Student: The target is a polyketide cyclase from Micromonosporaceae: MTTAFIPAFTTSAIVERPAPEVWARLTDWPAAPAWMPGVDSVRVEGERLTFRARGRERTGRVEVVEPGRTVVLHSAQGGVSAAYTYTCEPDGDRTRVALTADCRAGGVWRPFGGLLRAAIRRADGGQLAAFKQVVEAG

The starting antibody Fv, numbered sequentially along each chain, is: VH: QVQLVQSGAEVKKPGASVKVSCKASGYTFTDYWMHWVRQAPGQRLEWMGDIDPNSGDTGYNQKFKGRVTITRDTSASTAYMELSSLRSEDTAVYYCARNNDGEIDSWGQGTLVTVSS VL: DIVMTQSPLSLPVTPGEPASISCRSRQSLVAIGGLTVLAWYLQKPGQSPQLLIYKVSDRASGVPDRFSGSGSGTDFTLKISRVEAEDVGVYYCFQVYEAPATFGGGTKLEIK

A model of the two together, with the target as the first chain:
């Protein structure tokens, strides 16, 4: 019947840099392994990203919803899809960054939605903290 | 304390239908998906489909889609599997099994359905 | 459908000795978040299946330490460090990745 995206996690952080700089660093996908645990490299071909992690490749798609404000990273593997929504909002000379990771368990994955959300939260729930550290160090 | 108690063995002729019940106790029936799995004599286990008892949403192995219908009665804490247009190769033990947050950890005792002419 | 190939089909074991059962797929079973739903079930003679291992390596509640699961991607192994008489039965691996979910063909463990 209905398969909806359900949040695995929502996080936010204040990055001590101006929004244009934070946006540039966030959307510099080839540099993302520095703040995406478990990802070895990211290759960009237009809207398509190719991630290499643990000797495996997977693809994702980048959708810029509002330049300088909102970007979504779409990923699908098996019967599961996920959407990572990043927002950047100016806060004076700083930037409020938020990340919502949603997933949809389709097909045979529907009974496994909780397990999927937990796995996503464990793998990616620390991204913004890592991103803050990387951006503020450089 | 989780228990899944299935209805008794059935003997059917080809072309008939069978409806197997699975009554749950020891937990909140609507909180956990229920799977149906069968095993023909001497054969491997075969996943047939599942149901979310809360919404009634179902999924089926395409091999059986069109012949299998999975339903539930939440007031009776009971899931049902109905297989129509029975053939001799449908002779099997049919199991219900609870999905506990991604673990299929509790199984019914099985229901033997024999299809013979 | 994803075919899960188990080996060996039959495994006679002397009590107290180790046993190892293989389960393989032709494609990676790794989903988003690094999750792999690969489980092992034991079906003792005359009984319903019982869960031993889920998520490749996590033991189900009440399962003795002598059972362990390992593997990744396409190759998975169930090991029994010291086989006991009550371990007799047929072992099945089970996977979830795309419809339909499927079981392996089984490995019959026997005491010789």
């Amino acid at each position: 019947m209905t398969t909806a995206f359900i949040p695995a996690f929502t996080t936010s952080a204040i990055v001590e840099r101006p929004a244009p700089e934070v946006w540039a660093r966030l959307t510099d996908w080839p540099a993302a392994p520095a703040w995406m645990p478990g990802v070895d490299s990211v290759r960009v071909e237009g809207e398509r990203l190719t991630f290499r992690a643990r000797g495996r490749e997977r693809t994702g798609r980048v959708e810029v919803v509002e330049p300088g404000r909102t970007v979504v990273l779409h990923s699908a593997q098996g019967g599961v899809s996920a959407a990572y929504t990043y927002t950047c909002e100016p806060d004076g000379d700083r930037t409020r960054v938020a990340l919502t990771a949603d997933c949809r368990a389709g097909g045979v994955w529907r009974p496994f939605g909780g397990l999927l959300r937990a796995a996503i939260r464990r793998a990616d729930g620390g991204q913004l903290a890592a991103f803050k550290q990387v951006v503020e160090a450089g | 304390q989780v228990q899944l108690v299935q209805s008794g063995a059935e003997v059917k002729k080809p072309g008939a239908s069978v409806k197997v019940s699975c009554k749950a106790s020891g937990y909140t029936f609507t909180d956990y998906w229920m799977h149906w799995v069968r095993q023909a004599p001497g054969q491997r286990l075969e996943w047939m489909g599942d149901i979310d008892p809360n919404s009634g949403d179902t999924g089926y192995n395409q091999k059986f889609k069109g012949r299998v219908t999975i339903t539930r009665d939440t007031s009776a804490s009971t899931a049902y599997m109905e297989l129509s247009s029975l053939r001799s190769e449908d002779t099997a033990v049919y199991y219900c099994a609870r999905n506990n947050d991604g673990e299929i950890d509790s199984w019914g005792q099985g229901t033997l359905v024999t299809v013979s002419s | 459908d994803i075919v899960m190939t188990q080996s060996p089909l039959s495994l006679p074991v002397t009590p107290g000795e180790p046993a190892s059962i293989s389960c393989r797929s032709r494609q990676s079973l790794v989903a988003i978040g690094g999750l792999t739903v690969l489980a092992w079930y034991l079906q003792k003679p005359g009984q319903s299946p019982q869960l031993l291992i889920y998520k490749v390596s996590d033991r189900a509640s009440g399962v003795p330490d002598r059972f362990s699961g390992s593997g990744s991607g396409t190759d998975f192994t169930l090991k029994i460090s010291r086989v006991e008489a009550e371990d007799v039965g047929v072992y099945y691996c089970f996977q979830v990745y795309e419809a339909p979910a499927t079981f392996g063909g089984g490995t019959k463990l026997e005491i010789k």

Tutor: Structures and binding changes alike come from a model's prediction of each variant's interface, not from measurement.

Student: What does heavy G59D + light V30L do? Heavy G59 grazes target R110, and the light V30 backbone hydrogen-bonds to target Q77.

Tutor: The ranking is essentially unchanged, so the starting design remains the current lead. Heavy D59 rests against target G107 and light L30 keeps the backbone bond, apparently adding little.

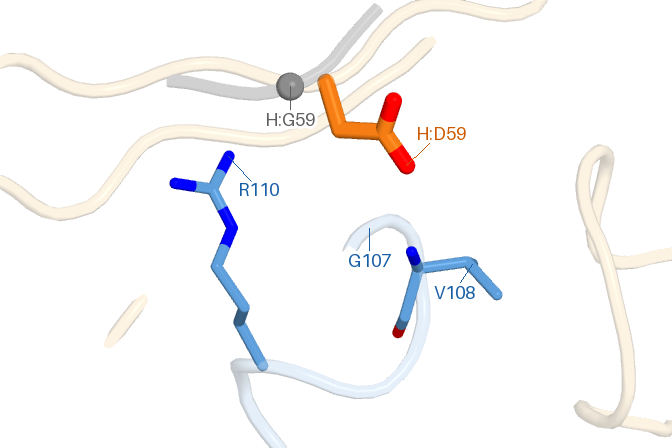
Heavy G59D near target G107, V108 and R110, with the old side chain gray, the new one orange and target residues blue. Throughout, dashed lines are the polar contacts of just the one model drawn; the discussion ignores those that don't recur across predictions.

Student: And light V37T? That CDR-L1 valine packs against target W109 and F112.

Tutor: It ranks far lower, and the model cannot place the antibody with confidence. Threonine is nearly valine's shape but swaps a methyl for a hydroxyl, which is probably costly to bury against two aromatic rings.

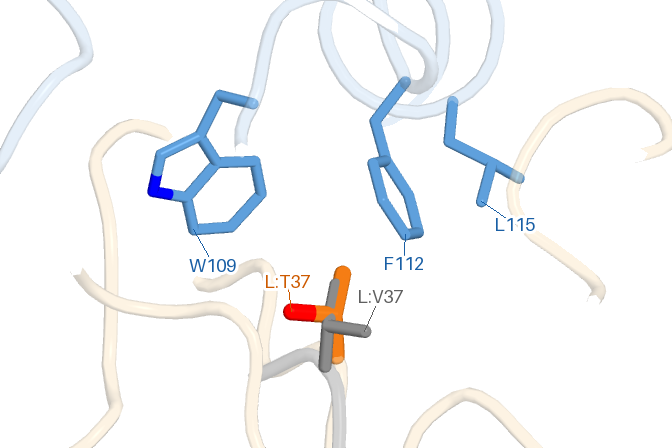
Light V37T with target W109, F112 and L115.

Student: What about light Y97L, in CDR-L3? The tyrosine lies against target Q77 and G78, and its backbone bonds to W109.

Tutor: That is a large predicted loss, again without a reliable structure. Leucine could still offer the backbone bond, so the likelier cause is losing the flat ring that covers Q77 and G78.

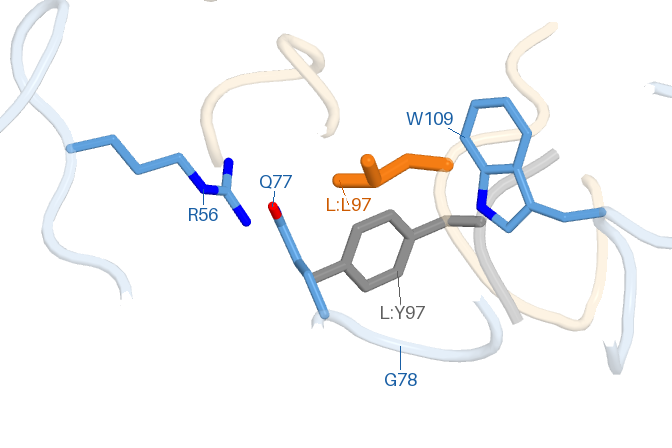
Light Y97L with target R56, Q77, G78 and W109.

Student: Next is heavy W33R + D57N + G59A with light V96A. Heavy W33 packs on target R110 and P111, while heavy D57 forms a salt bridge with R110 and heavy G59 skims it. Light V96 touches target V108, W109 and F112.

Tutor: This mutant underperforms badly in silico and yields no trustworthy pose. Placing a positive charge near target R110, removing an acidic partner and shrinking a hydrophobic contact could each hurt, but their effects cannot be separated.

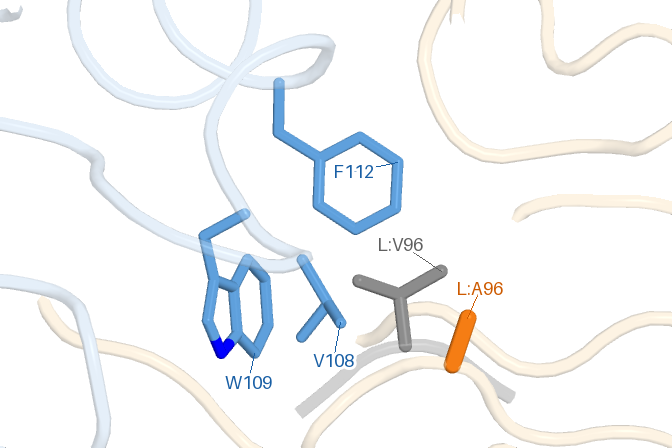
Light V96A with target V108, W109 and F112.

Student: How does heavy W33M + H35I + D57Q + D101F fare? W33 and D57 flank target R110, H35 joins W33 against target P111, and D101 only brushes target L115.

Tutor: It ranks much worse. Heavy M33 still reaches R110 and P111, but I35 has no steady contact, Q57 loses the salt bridge, and F101 hardly meets the target. Giving up both an aromatic face and a charge pair around R110 may explain it.

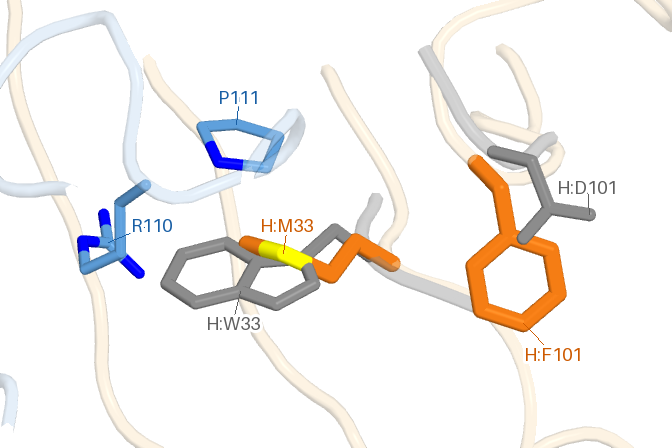
Heavy W33M and D101F with target R110 and P111.

Student: Consider heavy D50Y + G59D. In CDR-H2, D50 makes another salt bridge to target R110, which G59 just grazes.

Tutor: The ranking holds about level, and the current lead stays. Heavy Y50 hydrogen-bonds to the target G107 backbone and packs on G107 and P111, while heavy D59 also touches G107. Heavy H35 gains target F112, and heavy N99 bonds to the P111 backbone. These contacts seem to offset the lost salt bridge and a lost bond from heavy T58 to R110.

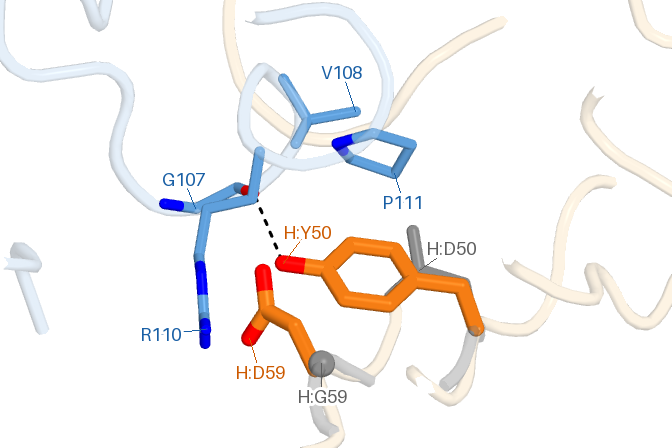
Heavy D50Y and G59D with target G107, V108, R110 and P111.

Student: What happens with heavy W33Y + G102D and light A31Y + Y97D? Heavy W33 covers target R110 and P111, and heavy G102 sits loosely by P111, F112 and L115. Light A31 touches target W109, and light Y97 covers Q77 and G78.

Tutor: The combination is predicted to diminish binding. Heavy Y33 keeps its contacts and D102 stays peripheral. Light Y31 bonds to the target Q77 backbone and adds packing, while light D97 forms a salt bridge with target R56. However, the ring at light 97 is gone, as is the light V30 bond to Q77, and those losses may outweigh the additions.

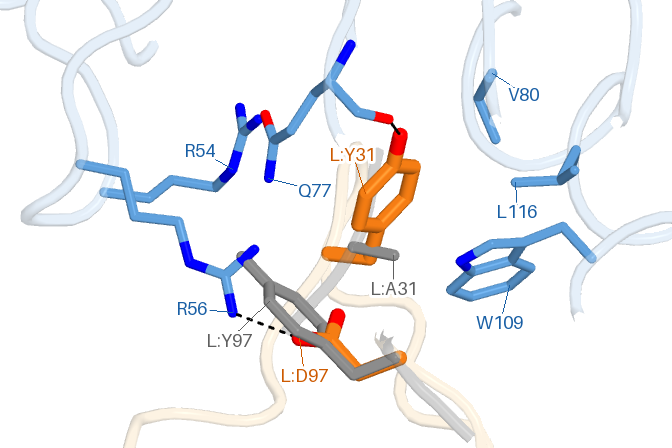
Light A31Y and Y97D, with the old binder laid onto the new pose, beside target R54, R56, Q77, V80, W109 and L116.

Student: And light A99D? This CDR-L3 alanine is only just in reach of target V108.

Tutor: It ranks higher and becomes the current lead. The aspartate packs on target G107 and V108 and hydrogen-bonds to the V108 backbone. This mutation earns the credit alone, probably because its carboxylate accepts a bond that alanine's methyl cannot.

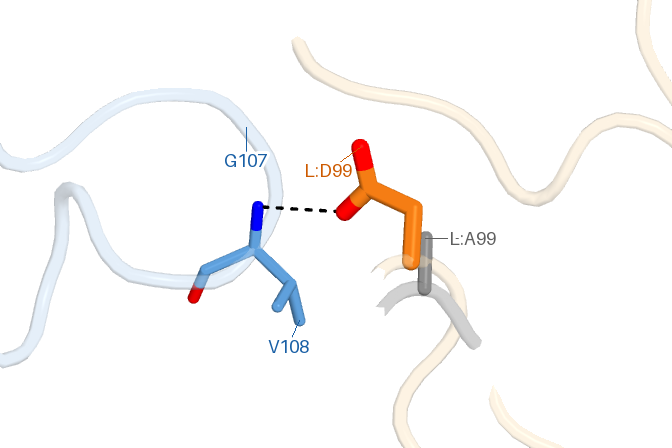
Light A99D with target G107 and V108.

Student: What does light V30E + G33A do on top of that? V30 has its backbone bond to target Q77, and G33 hovers near target A119, I120 and A123.

Tutor: It brings a predicted gain, and both mutations join the current lead. Light E30 keeps the bond and adds salt bridges to target R56 and R58. Light A33 settles against the target helix at A119 and I120, though light I32 loses touch with I120. Both charge pairing and the added methyl are plausible contributors.

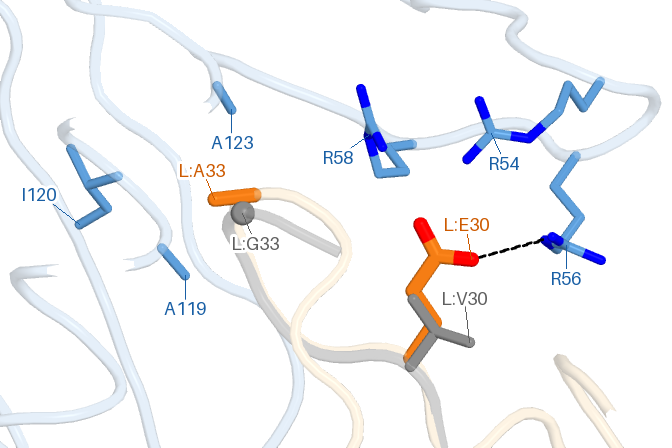
Light V30E and G33A with target R54, R56, R58, A119, I120 and A123.

Student: Now take heavy D31S + W33F + G102N with light V37I. Heavy D31 has no steady contact, W33 packs on target R110 and P111, and G102 skims P111, F112 and L115. Light V37 sits against target W109 and F112.

Tutor: This outperforms the current lead in silico, so all four carry forward. Heavy F33 and light I37 keep the same partners, while heavy S31 and N102 make little or no contact. Heavy E103 gains target F112, light I32 regains I120, and heavy D50 bridges to R110, although heavy H35 and T58 lose contacts. Isoleucine may fill the space by the aromatic pair better, but no mutation is isolated.

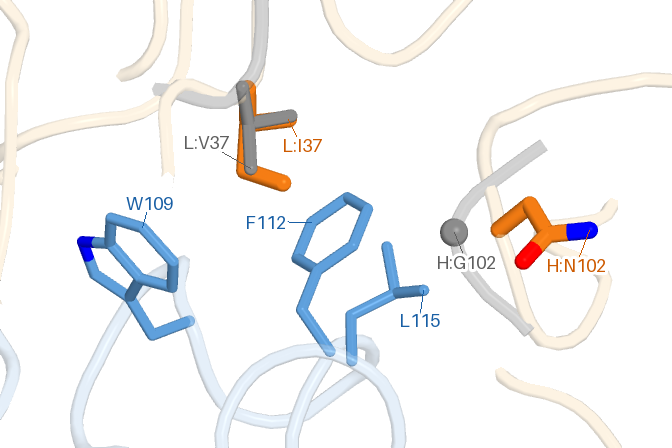
Light V37I and heavy G102N with target W109, F112 and L115.

Student: What about heavy D101S + N102D with light G34N + A101Y? All four make only glancing contact: the heavy pair around target L115, light G34 with R54, and light A101 with V108.

Tutor: The mutant ranks far lower. Light Y101 packs on target V108 and F112 and bonds to the V108 backbone, while the others stay marginal. Meanwhile heavy W47 loses V108, heavy D57 loses its R110 salt bridge, and light I32 loses A82. The bulky tyrosine may be displacing established contacts.

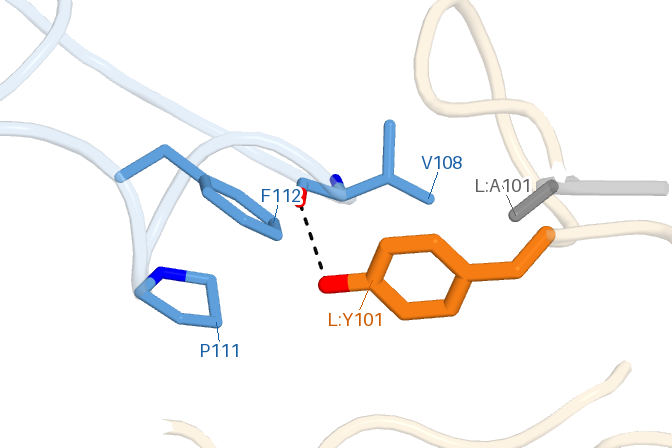
Light A101Y with target V108, P111 and F112.

Student: How about light E30V + A31Y + I32Y + V96I? In the current lead, E30 pairs with target R54 and R56, and A31 touches W109. I32 nestles among target S75, A76, V80, S81, A82 and I120, and V96 meets V108, W109 and F112.

Tutor: That is a predicted loss. Light Y31 bonds to the target backbone at Q77 and G79, Y32 bonds to S75 and Y84, and I96 keeps its partners. But V30 forms no salt bridges, and light Y97 loses target G78 and G79. The missing charge and crowding by two new rings are likely suspects.

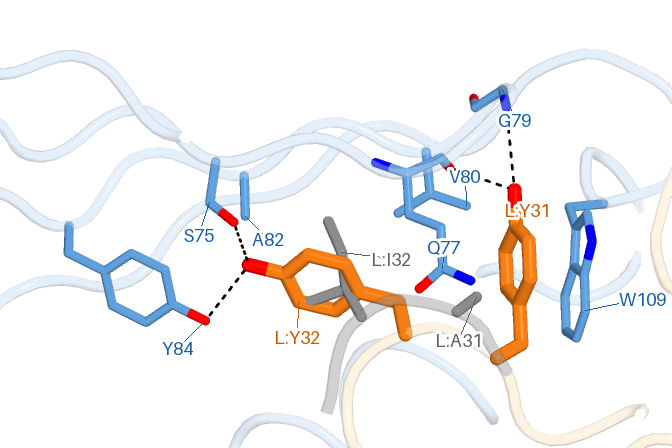
Light I32Y and A31Y with target S75, Q77, G79, V80, A82, Y84 and W109.

Student: And heavy G59S with light I32H + V96I + E98A? Heavy G59 grazes target R110, light I32 and V96 pack as just described, and light E98 brushes target G78, G79, V108 and W109.

Tutor: It ranks worse. Light H32 hydrogen-bonds to target S75 and Y84 but no longer packs on A76 or S81, and the other contacts change little. As with tyrosine, a polar ring may suit this site less than isoleucine, though both mutants also carry light V96I, which could be responsible.

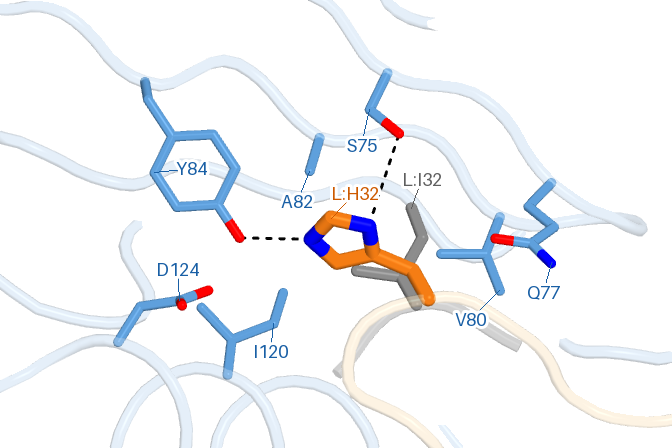
Light I32H with target S75, Q77, V80, A82, Y84, I120 and D124.

Student: What does heavy N102K + light Y97G do? Heavy N102 lightly touches target F112 and L115. Light Y97 packs on target Q77 and G78, with backbone bonds to G79 and W109.

Tutor: It is predicted to diminish binding sharply. Heavy K102 packs on L115, while light G97 retains only the W109 bond. Lysine may contribute, but the result fits the other replacements of Y97: the ring appears to matter.

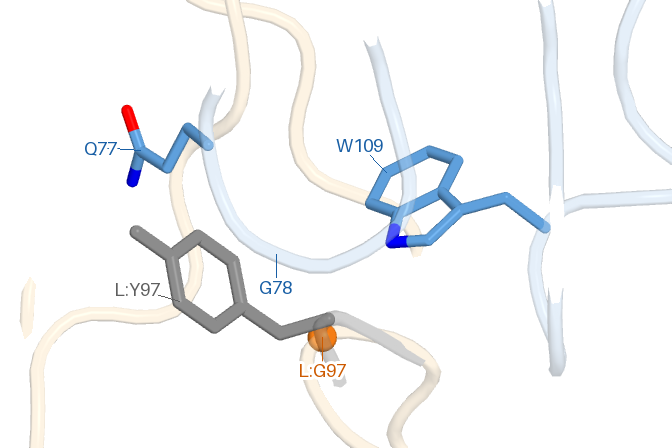
Light Y97G with target Q77, G78 and W109.

Student: Which design comes out best overall?

Tutor: The one with heavy D31S + W33F + G102N and light V30E + G33A + V37I + A99D. It ranks far higher than the start, with a confidently predicted interface: VH: QVQLVQSGAEVKKPGASVKVSCKASGYTFTSYFMHWVRQAPGQRLEWMGDIDPNSGDTGYNQKFKGRVTITRDTSASTAYMELSSLRSEDTAVYYCARNNDNEIDSWGQGTLVTVSS VL: DIVMTQSPLSLPVTPGEPASISCRSRQSLEAIAGLTILAWYLQKPGQSPQLLIYKVSDRASGVPDRFSGSGSGTDFTLKISRVEAEDVGVYYCFQVYEDPATFGGGTKLEIK

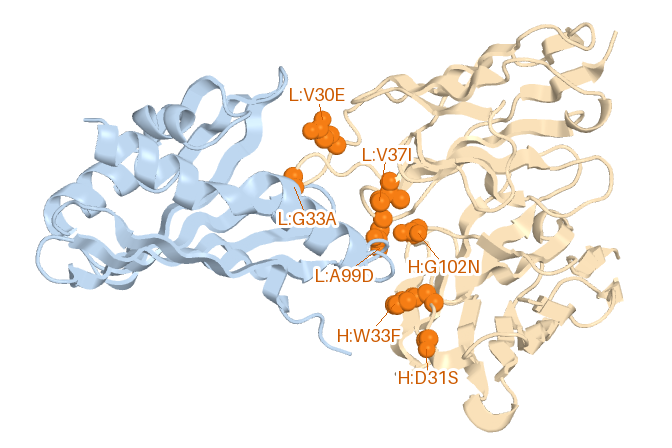
The whole final complex, with the target pale blue, the binder pale orange and side chains that differ from the start as orange spheres.

Student: So what does this target want from a binder?

Tutor: The predictions favor a grip on the target loop from G107 to F112. That means aliphatic side chains at light 37 and 96 against W109 and F112, and an aspartate at light 99 for the V108 backbone. Around R110, they favor phenylalanine at heavy 33 and an acid at heavy 57, with heavy 50 more tolerant.

Beside that loop, they favor tyrosine at light 97 over target Q77 and G78. With less certainty, they favor glutamate at light 30 facing the arginines around R56, isoleucine at light 32 against the strands, and alanine at light 33 against the helix.

The clearest things to avoid are a polar side chain at light 37 and losing the ring at light 97. Mutants that break the heavy D57 salt bridge or add bulky rings at light 31, 32 or 101 also rank lower, though always alongside other changes. New hydrogen bonds do not reliably pay for the contacts they displace.